Designing an antibody against a carboxymuconolactone decarboxylase family protein

An arginine at the end of a helix stands out in this site on a carboxymuconolactone decarboxylase family protein from the Terrabacteria group. A loop follows it, and another helix lies nearby. The binder is an antibody Fv. All structures and binding changes described here come from computation, and none has been measured.

Target sequence: MSRLSGRGAGNRSVAWSYGDLYVRPELARRDRELMCLGVLTALGDTGAQLEVHVNGALNAGLTPSEIVEALLQAVVYCGVPRAVNATLVAKKVFAERNLLPVRPTPAG

Starting design: VH: QVQLVQSGAEVKKPGASVKVSCKASGYTFTFYAMHWVRQAPGQGLEWMGRIEPGDGDTKYAPRLQDRVTMTRDTSTSTVYMELSSLRSEDTAVYYCARLGSYSVDYWGQGTTVTVSS VL: DVVMTQSPLSLPVTLGQPASISCKSSQSLEDDDGDSYLNWFQQRPGQSPRRLIYEASKRASGVPDRFSGSGSGTDFTLKISRVEAEDVGVYYCMQFIGSTSTFGQGTRLEIK

In silico complex, binder last:
């Protein structure tokens, strides 16, 4: 059933912390951030959390264009308004880091 | 409390290099670009460049790109600006600044660099 | 490279009177959403600069409401509705959306 860690119960409280999830090897940090962006976009009204996780995605090596694509992917299930709100938060984060304009990823 | 604390004044000769540091505290260092701006005596502000602290990516003013290097150390939350092949016209006060579009701006206290023979 | 041009470069003003400073950019500073990424900074004598306006028209925190910004695209204006003694200094516009950033030349505001 669960493959969370294979460790005993004594480390479960440590595994809950926000930072402790991100060091677990089973899923790369960039993939964890993509999942967080999708979930937060779908929940809506999550601007503050989206801001943190757009920064986290950038720090995990995602490009601004990859982040925008992930947010656009969420339209499929959460609709245009929530995806637009998420891209506005992403744009704010990109501006704060001097990453505008968003450049298309070269074909490669 | 956000603070940007810069290294002290420098006196240099033409042809030398200078490296100015800027230690940031009171915020998440990797969430904001760090800019360098200089001001020669009696002159206006000149943007020199910025560093993206997450990955160390830099963009420089074209006029300076051959002589300026910006680096950072995320473990000490410190940004460095190095200017090489100094000339007398490089005499200026050098500021580090966090200049996000939506956030309150913060400026270091400035570092005076004097280039004289 | 985006060139920012301010006028006037020197602005003597009588206390209590309005002041207006123009800034023109060589390229549009407007993004696809219609937001213009133009900042205004104030530098008082002997001090570091501080931001007054972001996004062409939004006042930064703690900036008195006598300061206002307007304009879009390539033409921008900073207005001070009633100049006070503490407003003496140099005012700069700065573009903040290109691959590099640039300041205008500065406008020195003085009380005559």
């Amino acid at each position: 059933m669960s493959r969370l860690s294979g460790r005993g119960a004594g480390n479960r409280s440590v595994a809950w912390s926000y930072g402790d999830l991100y060091v677990r090897p089973e899923l790369a940090r960039r993939d964890r951030e993509l999942m967080c962006l999708g979930v937060l976009t779908a929940l809506g009204d999550t601007g503050a959390q989206l801001e943190v996780h757009v920064n986290g995605a950038l720090n995990a090596g995602l490009t601004p264009s990859e982040i925008v694509e992930a947010l656009l992917q969420a339209v499929v299930y959460c609709g245009v308004p929530r995806a637009v709100n998420a891209t506005l938060v992403a744009k704010k984060v990109f501006a704060e880091r001097n990453l505008l304009p968003v450049r298309p990823t070269p074909a490669g | 409390q956000v603070q940007l604390v810069q290294s002290g004044a420098e006196v240099k000769k033409p042809g030398a290099s200078v490296k100015v540091s800027c230690k940031a505290s009171g915020y998440t260092f990797t969430f904001y670009a760090m800019h360098w701006v200089r001001q020669a005596p009696g002159q206006g502000l000149e943007w020199m460049g910025r560093i993206e602290p997450g990955d160390g990516d830099t963009k420089y003013a074209p006029r300076l790109q051959d002589r300026v290097t910006m680096t950072r150390d995320t473990s000490t939350s410190t940004v460095y600006m190095e200017l090489s092949s100094l000339r007398s016209e490089d005499t200026a006060v050098y500021y580090c600044a966090r200049l996000g579009s939506y956030s309150v701006d913060y400026w270091g206290q400035g570092t005076t660099v004097t280039v004289s023979s | 490279d985006v060139v920012m041009t301010q006028s006037p470069l020197s602005l003597p003003v009588t206390l209590g009177q309005p002041a207006s400073i123009s800034c023109k950019s060589s390229q549009s500073l407007e993004d696809d959403d219609g937001d213009s990424y133009l900042n205004w900074f104030q530098q008082r004598p002997g001090q570091s600069p501080r931001r007054l306006i972001y996004e062409a028209s939004k006042r930064a925190s703690g900036v008195p409401d006598r300061f206002s910004g307007s304009g879009s695209g390539t033409d921008f204006t900073l207005k001070i509705s009633r100049v006070e003694a503490e407003d003496v200094g140099v005012y700069y516009c700065m573009q903040f959306i290109g691959s590099t950033s640039t300041f205008g030349q500065g406008t020195r505001l003085e009380i005559k």

The prefixes H: and L: mark the antibody's heavy and light chains, and residues without a prefix belong to the target. Numbering is sequential along each chain.

In the starting design, Arg97 forms a salt bridge with H:Glu52, lies against H:Ala33 and hydrogen-bonds to H:Thr30. H:Phe31 rests on Val52 and Asn55, H:His35 and H:Arg50 meet Asn98, and CDR-H3 hydrogen-bonds to Glu96. Aspartates in CDR-L1 pair with Lys91. Each variant is built from, and compared with, the current lead, meaning the best design so far.

1. Problem: What do H:S103K/L:I97F, in CDR-H3 and CDR-L3, do to the starting design? Solution: Predicted binding is improved, and this variant becomes the current lead. L:Ile97 only grazes Leu100 and Pro101, whereas the phenylalanine lies against Pro101 and makes a backbone hydrogen bond with Arg103. Aromatic rings often pair well with proline. H:Lys103 gives up the serine's hydrogen bonds to Glu96, while H:His35 and H:Leu99 gain bonds to Asn98. Neither substitution can be credited alone.

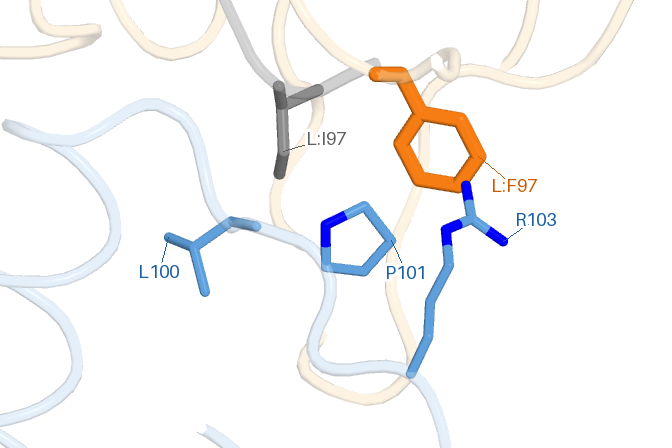
L:I97F beside Leu100, Pro101 and Arg103, with the old side chain gray, the new one orange and target residues blue. Throughout, dashed lines are the polar contacts of just the one model drawn; some don't hold up in repeat predictions, and the text doesn't count them.

2. Problem: How does H:G100N in CDR-H3 fare? Solution: Predicted binding is greatly reduced. The glycine sits at the edge of contact with Ala95, Glu96 and Asn98, and with asparagine the antibody cannot be placed reliably on the target. There may be no room for a side chain, or the loop may need glycine's backbone freedom.

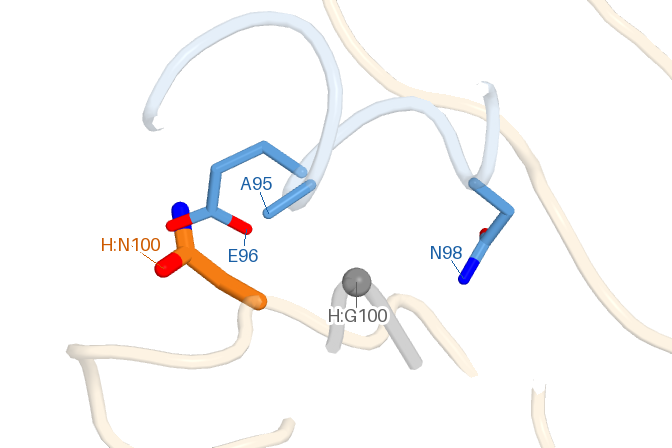
H:G100N laid onto the earlier design's pose, near Ala95, Glu96 and Asn98.

3. Problem: What follows from H:F31W in CDR-H1? Solution: Predicted binding is essentially unchanged, so the current lead stays. The larger ring keeps phenylalanine's contacts with Val52 and Asn55 and extends to Glu51. However, H:Thr30 loses a backbone hydrogen bond with Asn59, which may offset the added packing.

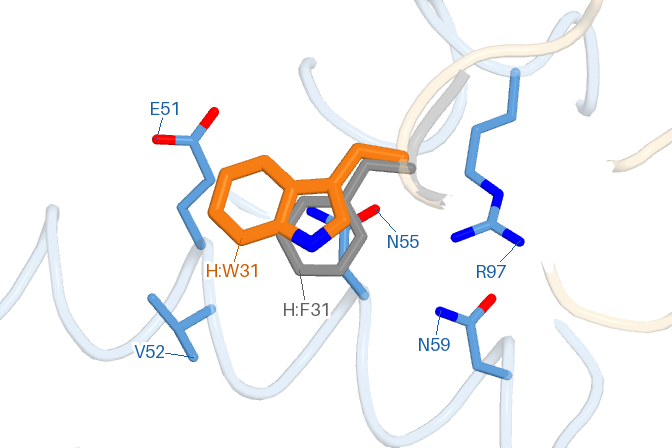
H:F31W with Glu51, Val52, Asn55 and Asn59.

4. Problem: What is the effect of H:S101I in CDR-H3? Solution: This variant is expected to be a weaker binder and is set aside. Serine's backbone hydrogen-bonds to the backbone of Ala95, while isoleucine only presses against that residue. H:Leu99 loses its bond to Asn98, H:Tyr102 comes away from Glu96, and H:Lys103 ends up near the similarly charged Lys92. The branched side chain seems to shift the loop unfavorably in this design.

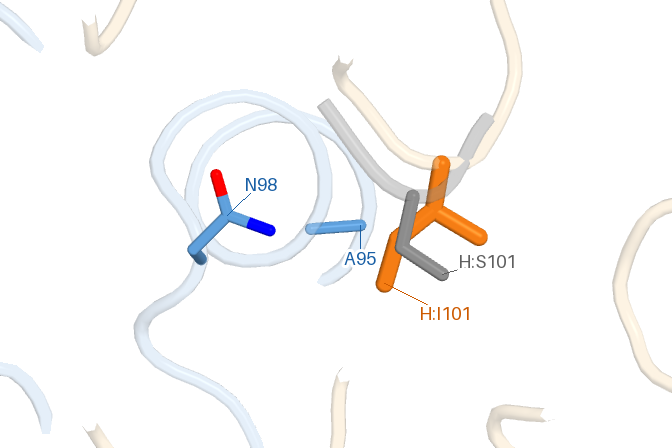
H:S101I next to Ala95 and Asn98.

5. Problem: What happens with H:F31E/H:S101E, which put glutamates in CDR-H1 and CDR-H3? Solution: Predicted binding is sharply reduced. No dependable binding geometry emerges, so any explanation is tentative. One glutamate replaces the ring covering Val52 and Asn55, close to Glu51, and the other replaces the serine bonded to Ala95, next to Glu96. Lost packing and charge repulsion could both contribute.

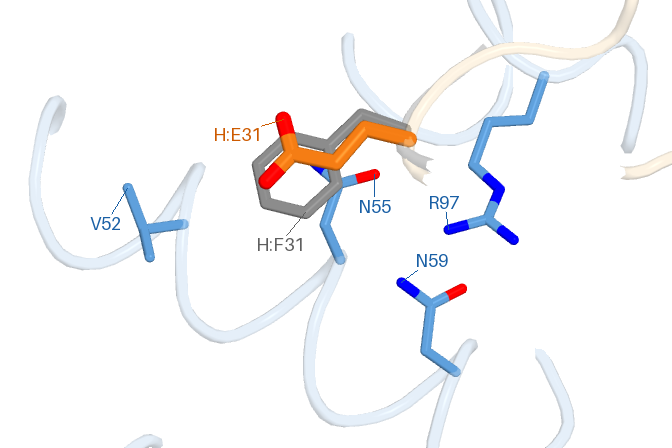
H:F31E overlaid on the earlier design's pose, with Val52, Asn55, Asn59 and Arg97.

6. Problem: How do H:G54D/H:S101R, in CDR-H2 and CDR-H3, compare with the current lead? Solution: A much weaker binder is expected. H:Gly54 lightly brushes Asn59 and H:Ser101 bonds to Ala95, but the placement of their replacements is uncertain. Larger, charged side chains might distort either loop, and their effects cannot be separated.

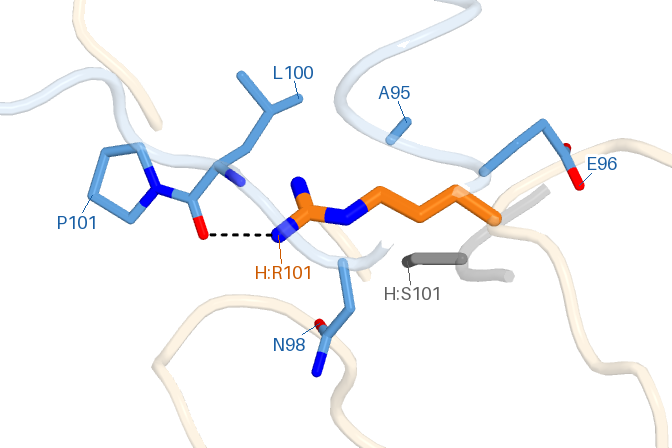
H:S101R among Ala95, Glu96, Asn98, Leu100 and Pro101.

7. Problem: What does the combination H:F31W/H:S101I give? Solution: Predicted binding is reduced, and the current lead stands. Tryptophan adds contact with Glu51, while isoleucine trades the backbone bond to Ala95 for packing. H:Ala33 and H:Tyr102 gain backbone bonds with Glu96, but these apparently do not make up for the losses, which include backbone bonds from H:Thr30 to Asn59 and from H:Leu99 to Asn98.

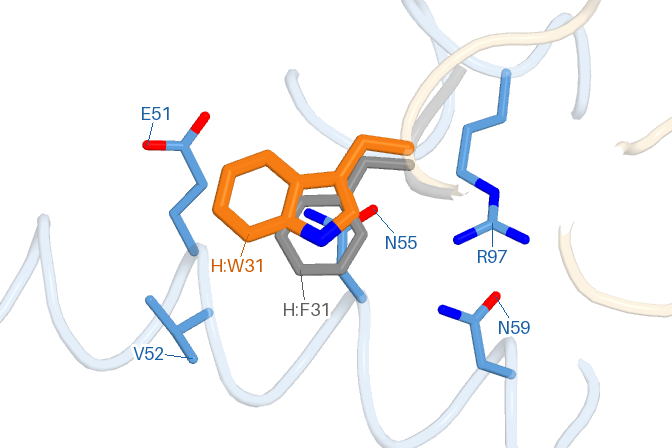
H:F31W near Glu51, Val52, Asn55, Asn59 and Arg97.

8. Problem: What comes of H:F31R/L:Y37F, in CDR-H1 and CDR-L1? Solution: The variant is expected to be a far weaker binder. Arginine replaces the ring on Val52 and Asn55 with a flexible, charged chain, and the light-chain tyrosine that rests on Leu100 loses its hydroxyl. The modelled complex is too uncertain to show which matters more.

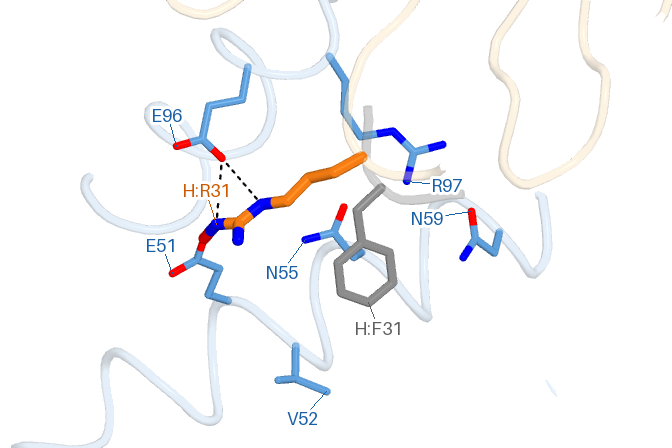
H:F31R with Glu51, Val52, Asn55, Glu96 and Arg97.

9. Problem: How does the design respond to H:T30L in CDR-H1? Solution: Predicted binding is greatly reduced, with no trustworthy arrangement of the complex. Threonine hydrogen-bonds to Asn59 and also makes backbone bonds with Asn59 and Arg97. Leucine is bulkier and has no hydroxyl, which probably suits this polar spot poorly.

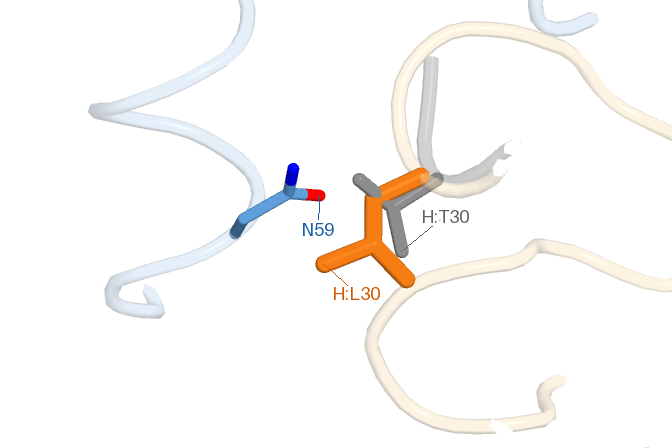
H:T30L beside Asn59.

10. Problem: What do H:H35Y/H:S101G do in CDR-H1 and CDR-H3? Solution: They give a large reduction in predicted binding. The original residues hydrogen-bond to Asn98 and Ala95 respectively, and the new contacts cannot be assigned. Tyrosine may be too large for histidine's place, and glycine may leave CDR-H3 too flexible.

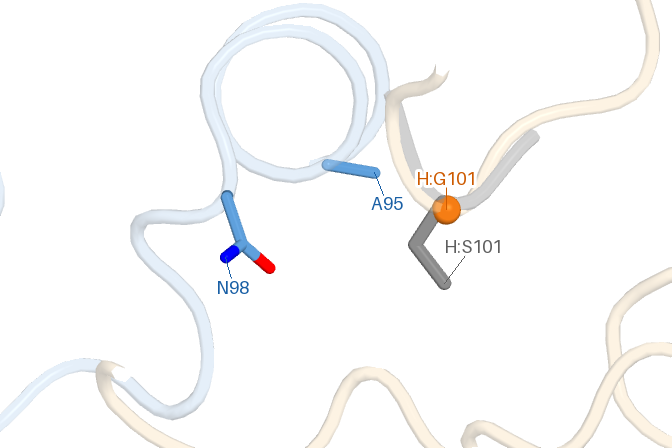
H:S101G near Ala95 and Asn98.

11. Problem: How does the pair H:S101I/L:Y37V perform? Solution: It is expected to make a much weaker binder, and the antibody finds no convincing position. Valine probably cannot span the distance to Leu100 as tyrosine does. Since isoleucine alone costs the Ala95 bond but is less damaging in variant 4, losing the light-chain ring appears to add to the harm.

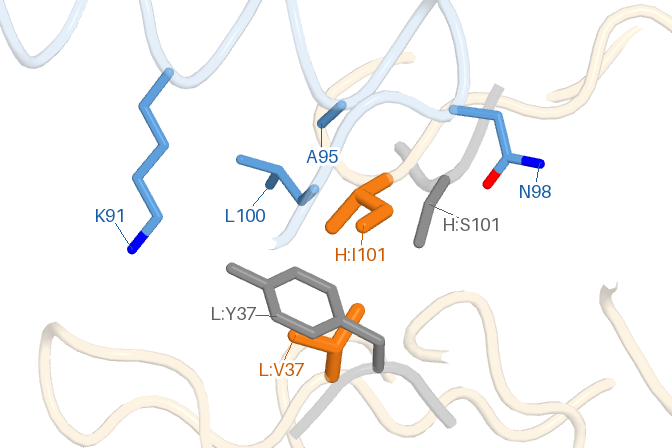
H:S101I/L:Y37V with Lys91, Ala95, Asn98 and Leu100.

12. Problem: What is the effect of H:D55N in CDR-H2? Solution: Predicted binding is improved, making this the current lead. The aspartate has no lasting contact with the target, while the neutral asparagine comes just within reach of Leu58, Asn59 and Arg97. H:Arg50 now nestles against Asn98, and H:Ser101 against Ala95. An amide is easier to withdraw from water than a carboxylate, which may let the loop settle closer.

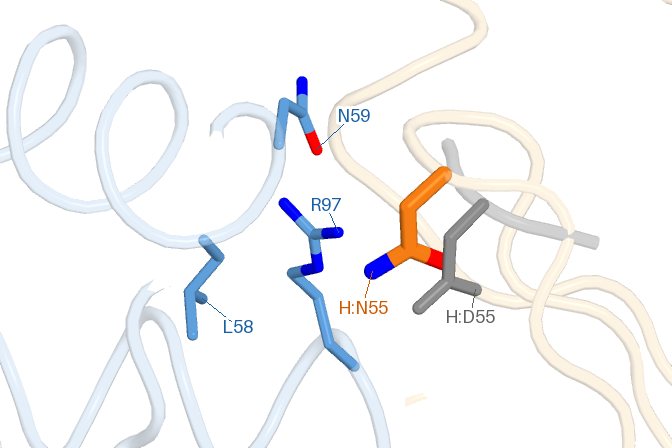
H:D55N beside Leu58, Asn59 and Arg97.

13. Problem: What do H:F31W/H:S101I give on the current lead? Solution: A stronger binder is expected, and both substitutions are carried forward. Tryptophan again adds Glu51 to the contacts with Val52 and Asn55. This time isoleucine keeps the backbone bond and packing with Ala95 and also reaches the hydrophobic Leu100. H:Thr30 loses a hydrogen bond to Asn59 but gains a backbone bond with Arg97, and H:Ala33 bonds to the backbone of Glu96. Only H:D55N distinguishes this design from variant 7, so the pair's value appears to depend on its surroundings.

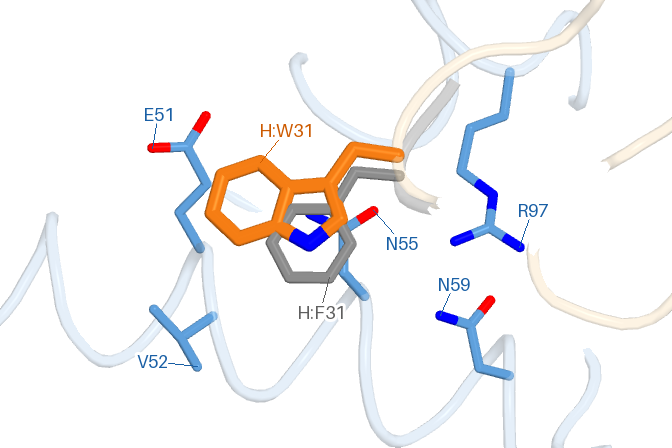
H:F31W alongside Glu51, Val52, Asn55 and Arg97.

14. Problem: What happens with H:E52D/H:D57N, both in CDR-H2? Solution: Predicted binding is improved, and the variant takes over as the current lead. The shorter H:Asp52 keeps the salt bridge to Arg97 but gives up glutamate's contact with the target's Leu99. Neither H:Asp57 nor H:Asn57 engages the target steadily, and L:Phe96 comes away from Asn98. These contacts do not explain the gain.

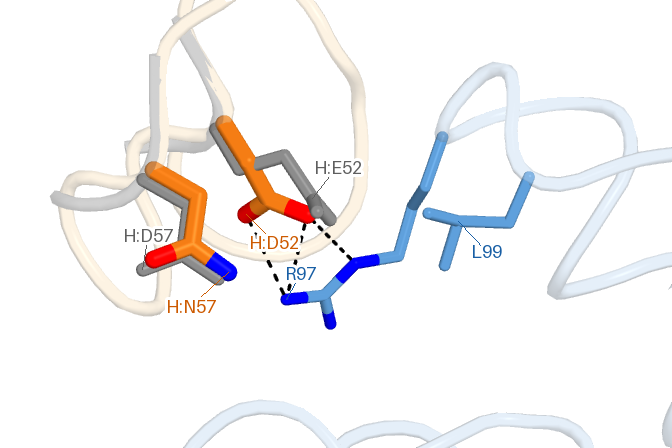
H:E52D/H:D57N with the target's Arg97 and Leu99.

15. Problem: How does H:A33S in CDR-H1 fare? Solution: Predicted binding is about unchanged, and alanine stays. Serine preserves the backbone bond with Glu96 and the packing against Arg97. It adds a hydrogen bond to the Glu96 backbone and exchanges packing on Asn98 for a hydrogen bond. The new bonds may only repay the cost of taking a hydroxyl out of water.

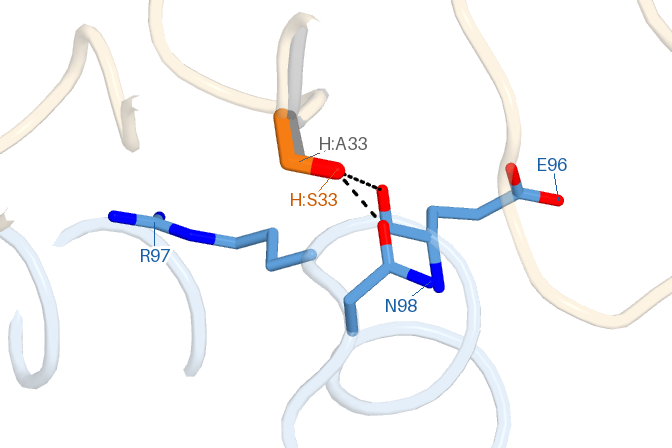
H:A33S among Glu96, Arg97 and Asn98.

16. Problem: What follows from H:W31H/L:S99Q, in CDR-H1 and CDR-L3? Solution: This variant is expected to be a weaker binder. Histidine touches and hydrogen-bonds to the target's Asn55 but lacks tryptophan's contacts with Glu51 and Val52. The light-chain residue only skims Arg103 in either form. The smaller ring is the likelier cause, although this variant does not isolate it.

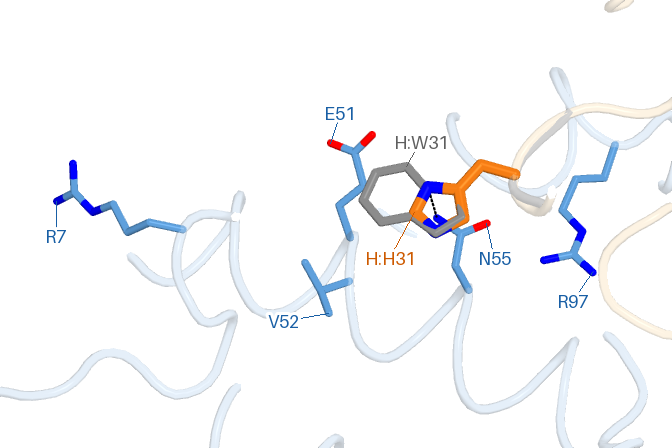
H:W31H with the target's Glu51, Val52 and Asn55.

17. Problem: What do H:Y102E/L:D31E do in CDR-H3 and CDR-L1? Solution: Predicted binding is reduced. The tyrosine resting on Ala95 gives way to a negative charge near Glu96, and L:Glu31 loses the aspartate's faint contact with Pro101. H:Ile101 loses its Ala95 bond and Leu100 packing, and L:Phe97 its bond to Arg103. Repulsion from Glu96 plausibly displaces CDR-H3, though the light-chain substitution may contribute.

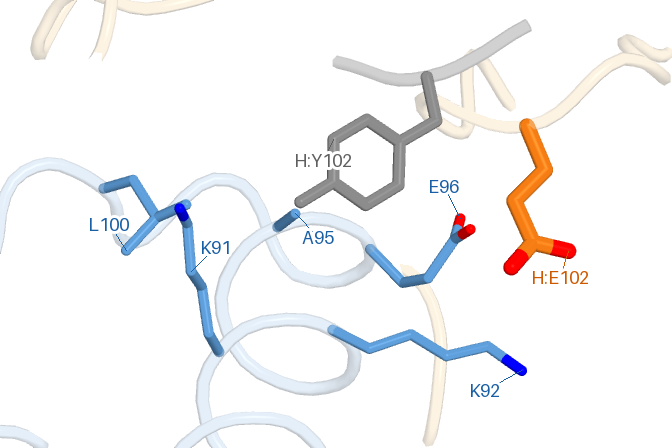
H:Y102E near Lys92, Ala95, Glu96 and Leu100.

18. Problem: What is the effect of H:W31R in CDR-H1? Solution: A weaker binder is expected, so tryptophan stays. Arginine forms a salt bridge with Glu51 and still touches the target's Asn55, but it no longer covers Val52. The backbone bond between H:Thr30 and Arg97 disappears, as does the salt bridge between L:Asp33 and Lys91. A complementary charge seems a poor exchange for a broad aromatic surface here.

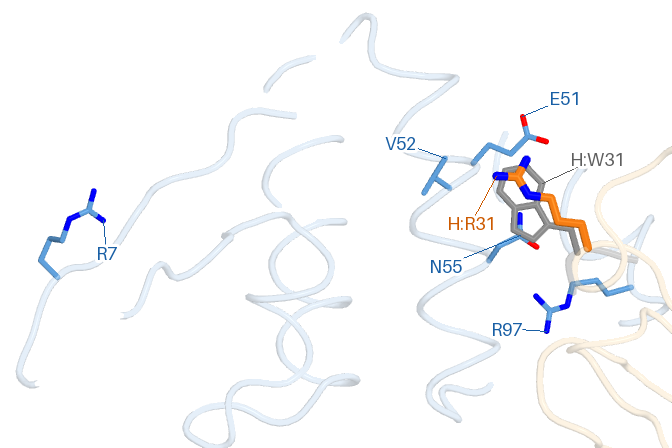
H:W31R beside the target's Glu51, Val52, Asn55 and Arg97.

The best design overall is variant 14, which carries H:F31W/H:E52D/H:D55N/H:D57N/H:S101I/H:S103K/L:I97F. It is expected to be a much stronger binder than the starting design, and its interface is modelled with confidence.

Final design: VH: QVQLVQSGAEVKKPGASVKVSCKASGYTFTWYAMHWVRQAPGQGLEWMGRIDPGNGNTKYAPRLQDRVTMTRDTSTSTVYMELSSLRSEDTAVYYCARLGIYKVDYWGQGTTVTVSS VL: DVVMTQSPLSLPVTLGQPASISCKSSQSLEDDDGDSYLNWFQQRPGQSPRRLIYEASKRASGVPDRFSGSGSGTDFTLKISRVEAEDVGVYYCMQFFGSTSTFGQGTRLEIK

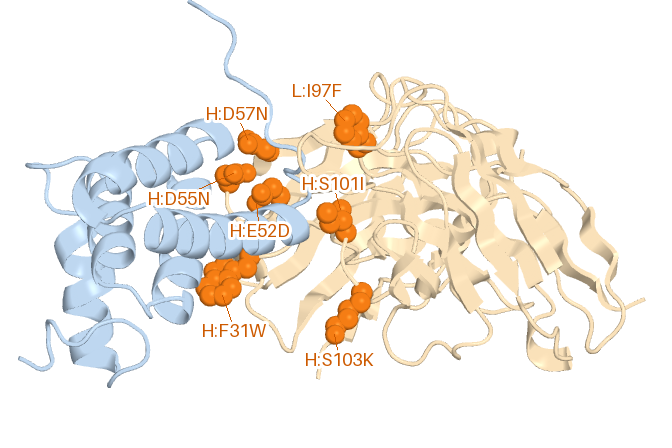
The whole final complex, with the target pale blue, the binder pale orange and side chains that differ from the start as orange spheres.

The predictions favor a binder that surrounds the helix end, from Ala95 to Asn98, with closely fitted polar contacts. An acid at H:52 pairs with Arg97, H:His35 and H:Arg50 hydrogen-bond to Asn98, and backbone bonds join H:Thr30 to Arg97, H:Ala33 to Glu96 and H:Ile101 to Ala95. At H:55 a neutral amide is preferred to an acid, and in the final design it bonds to the backbone of Leu58.

Around this center, the predictions favor aromatic and hydrophobic side chains. A large ring at H:31 covers Val52 and its neighbors, H:Tyr102 rests on Ala95, and L:Tyr37 and L:Phe97 together cover Leu100 and Pro101. Isoleucine at H:101 is conditional, appearing in an improved design only alongside H:Trp31 and H:Asn55, where its backbone bond survives. L:Asp33 and L:Asp35 supply negative charge for Lys91, although no variant tests them.

The clearest things to avoid are asparagine in place of H:Gly100, leucine in place of H:Thr30 and arginine at H:31. Paired substitutions also argue, less directly, against charge at H:101, an acid facing Glu96 and loss of the ring at L:37. An added hydrogen bond or salt bridge does not by itself improve predicted binding, so each should be weighed against the packing and backbone bonds it displaces.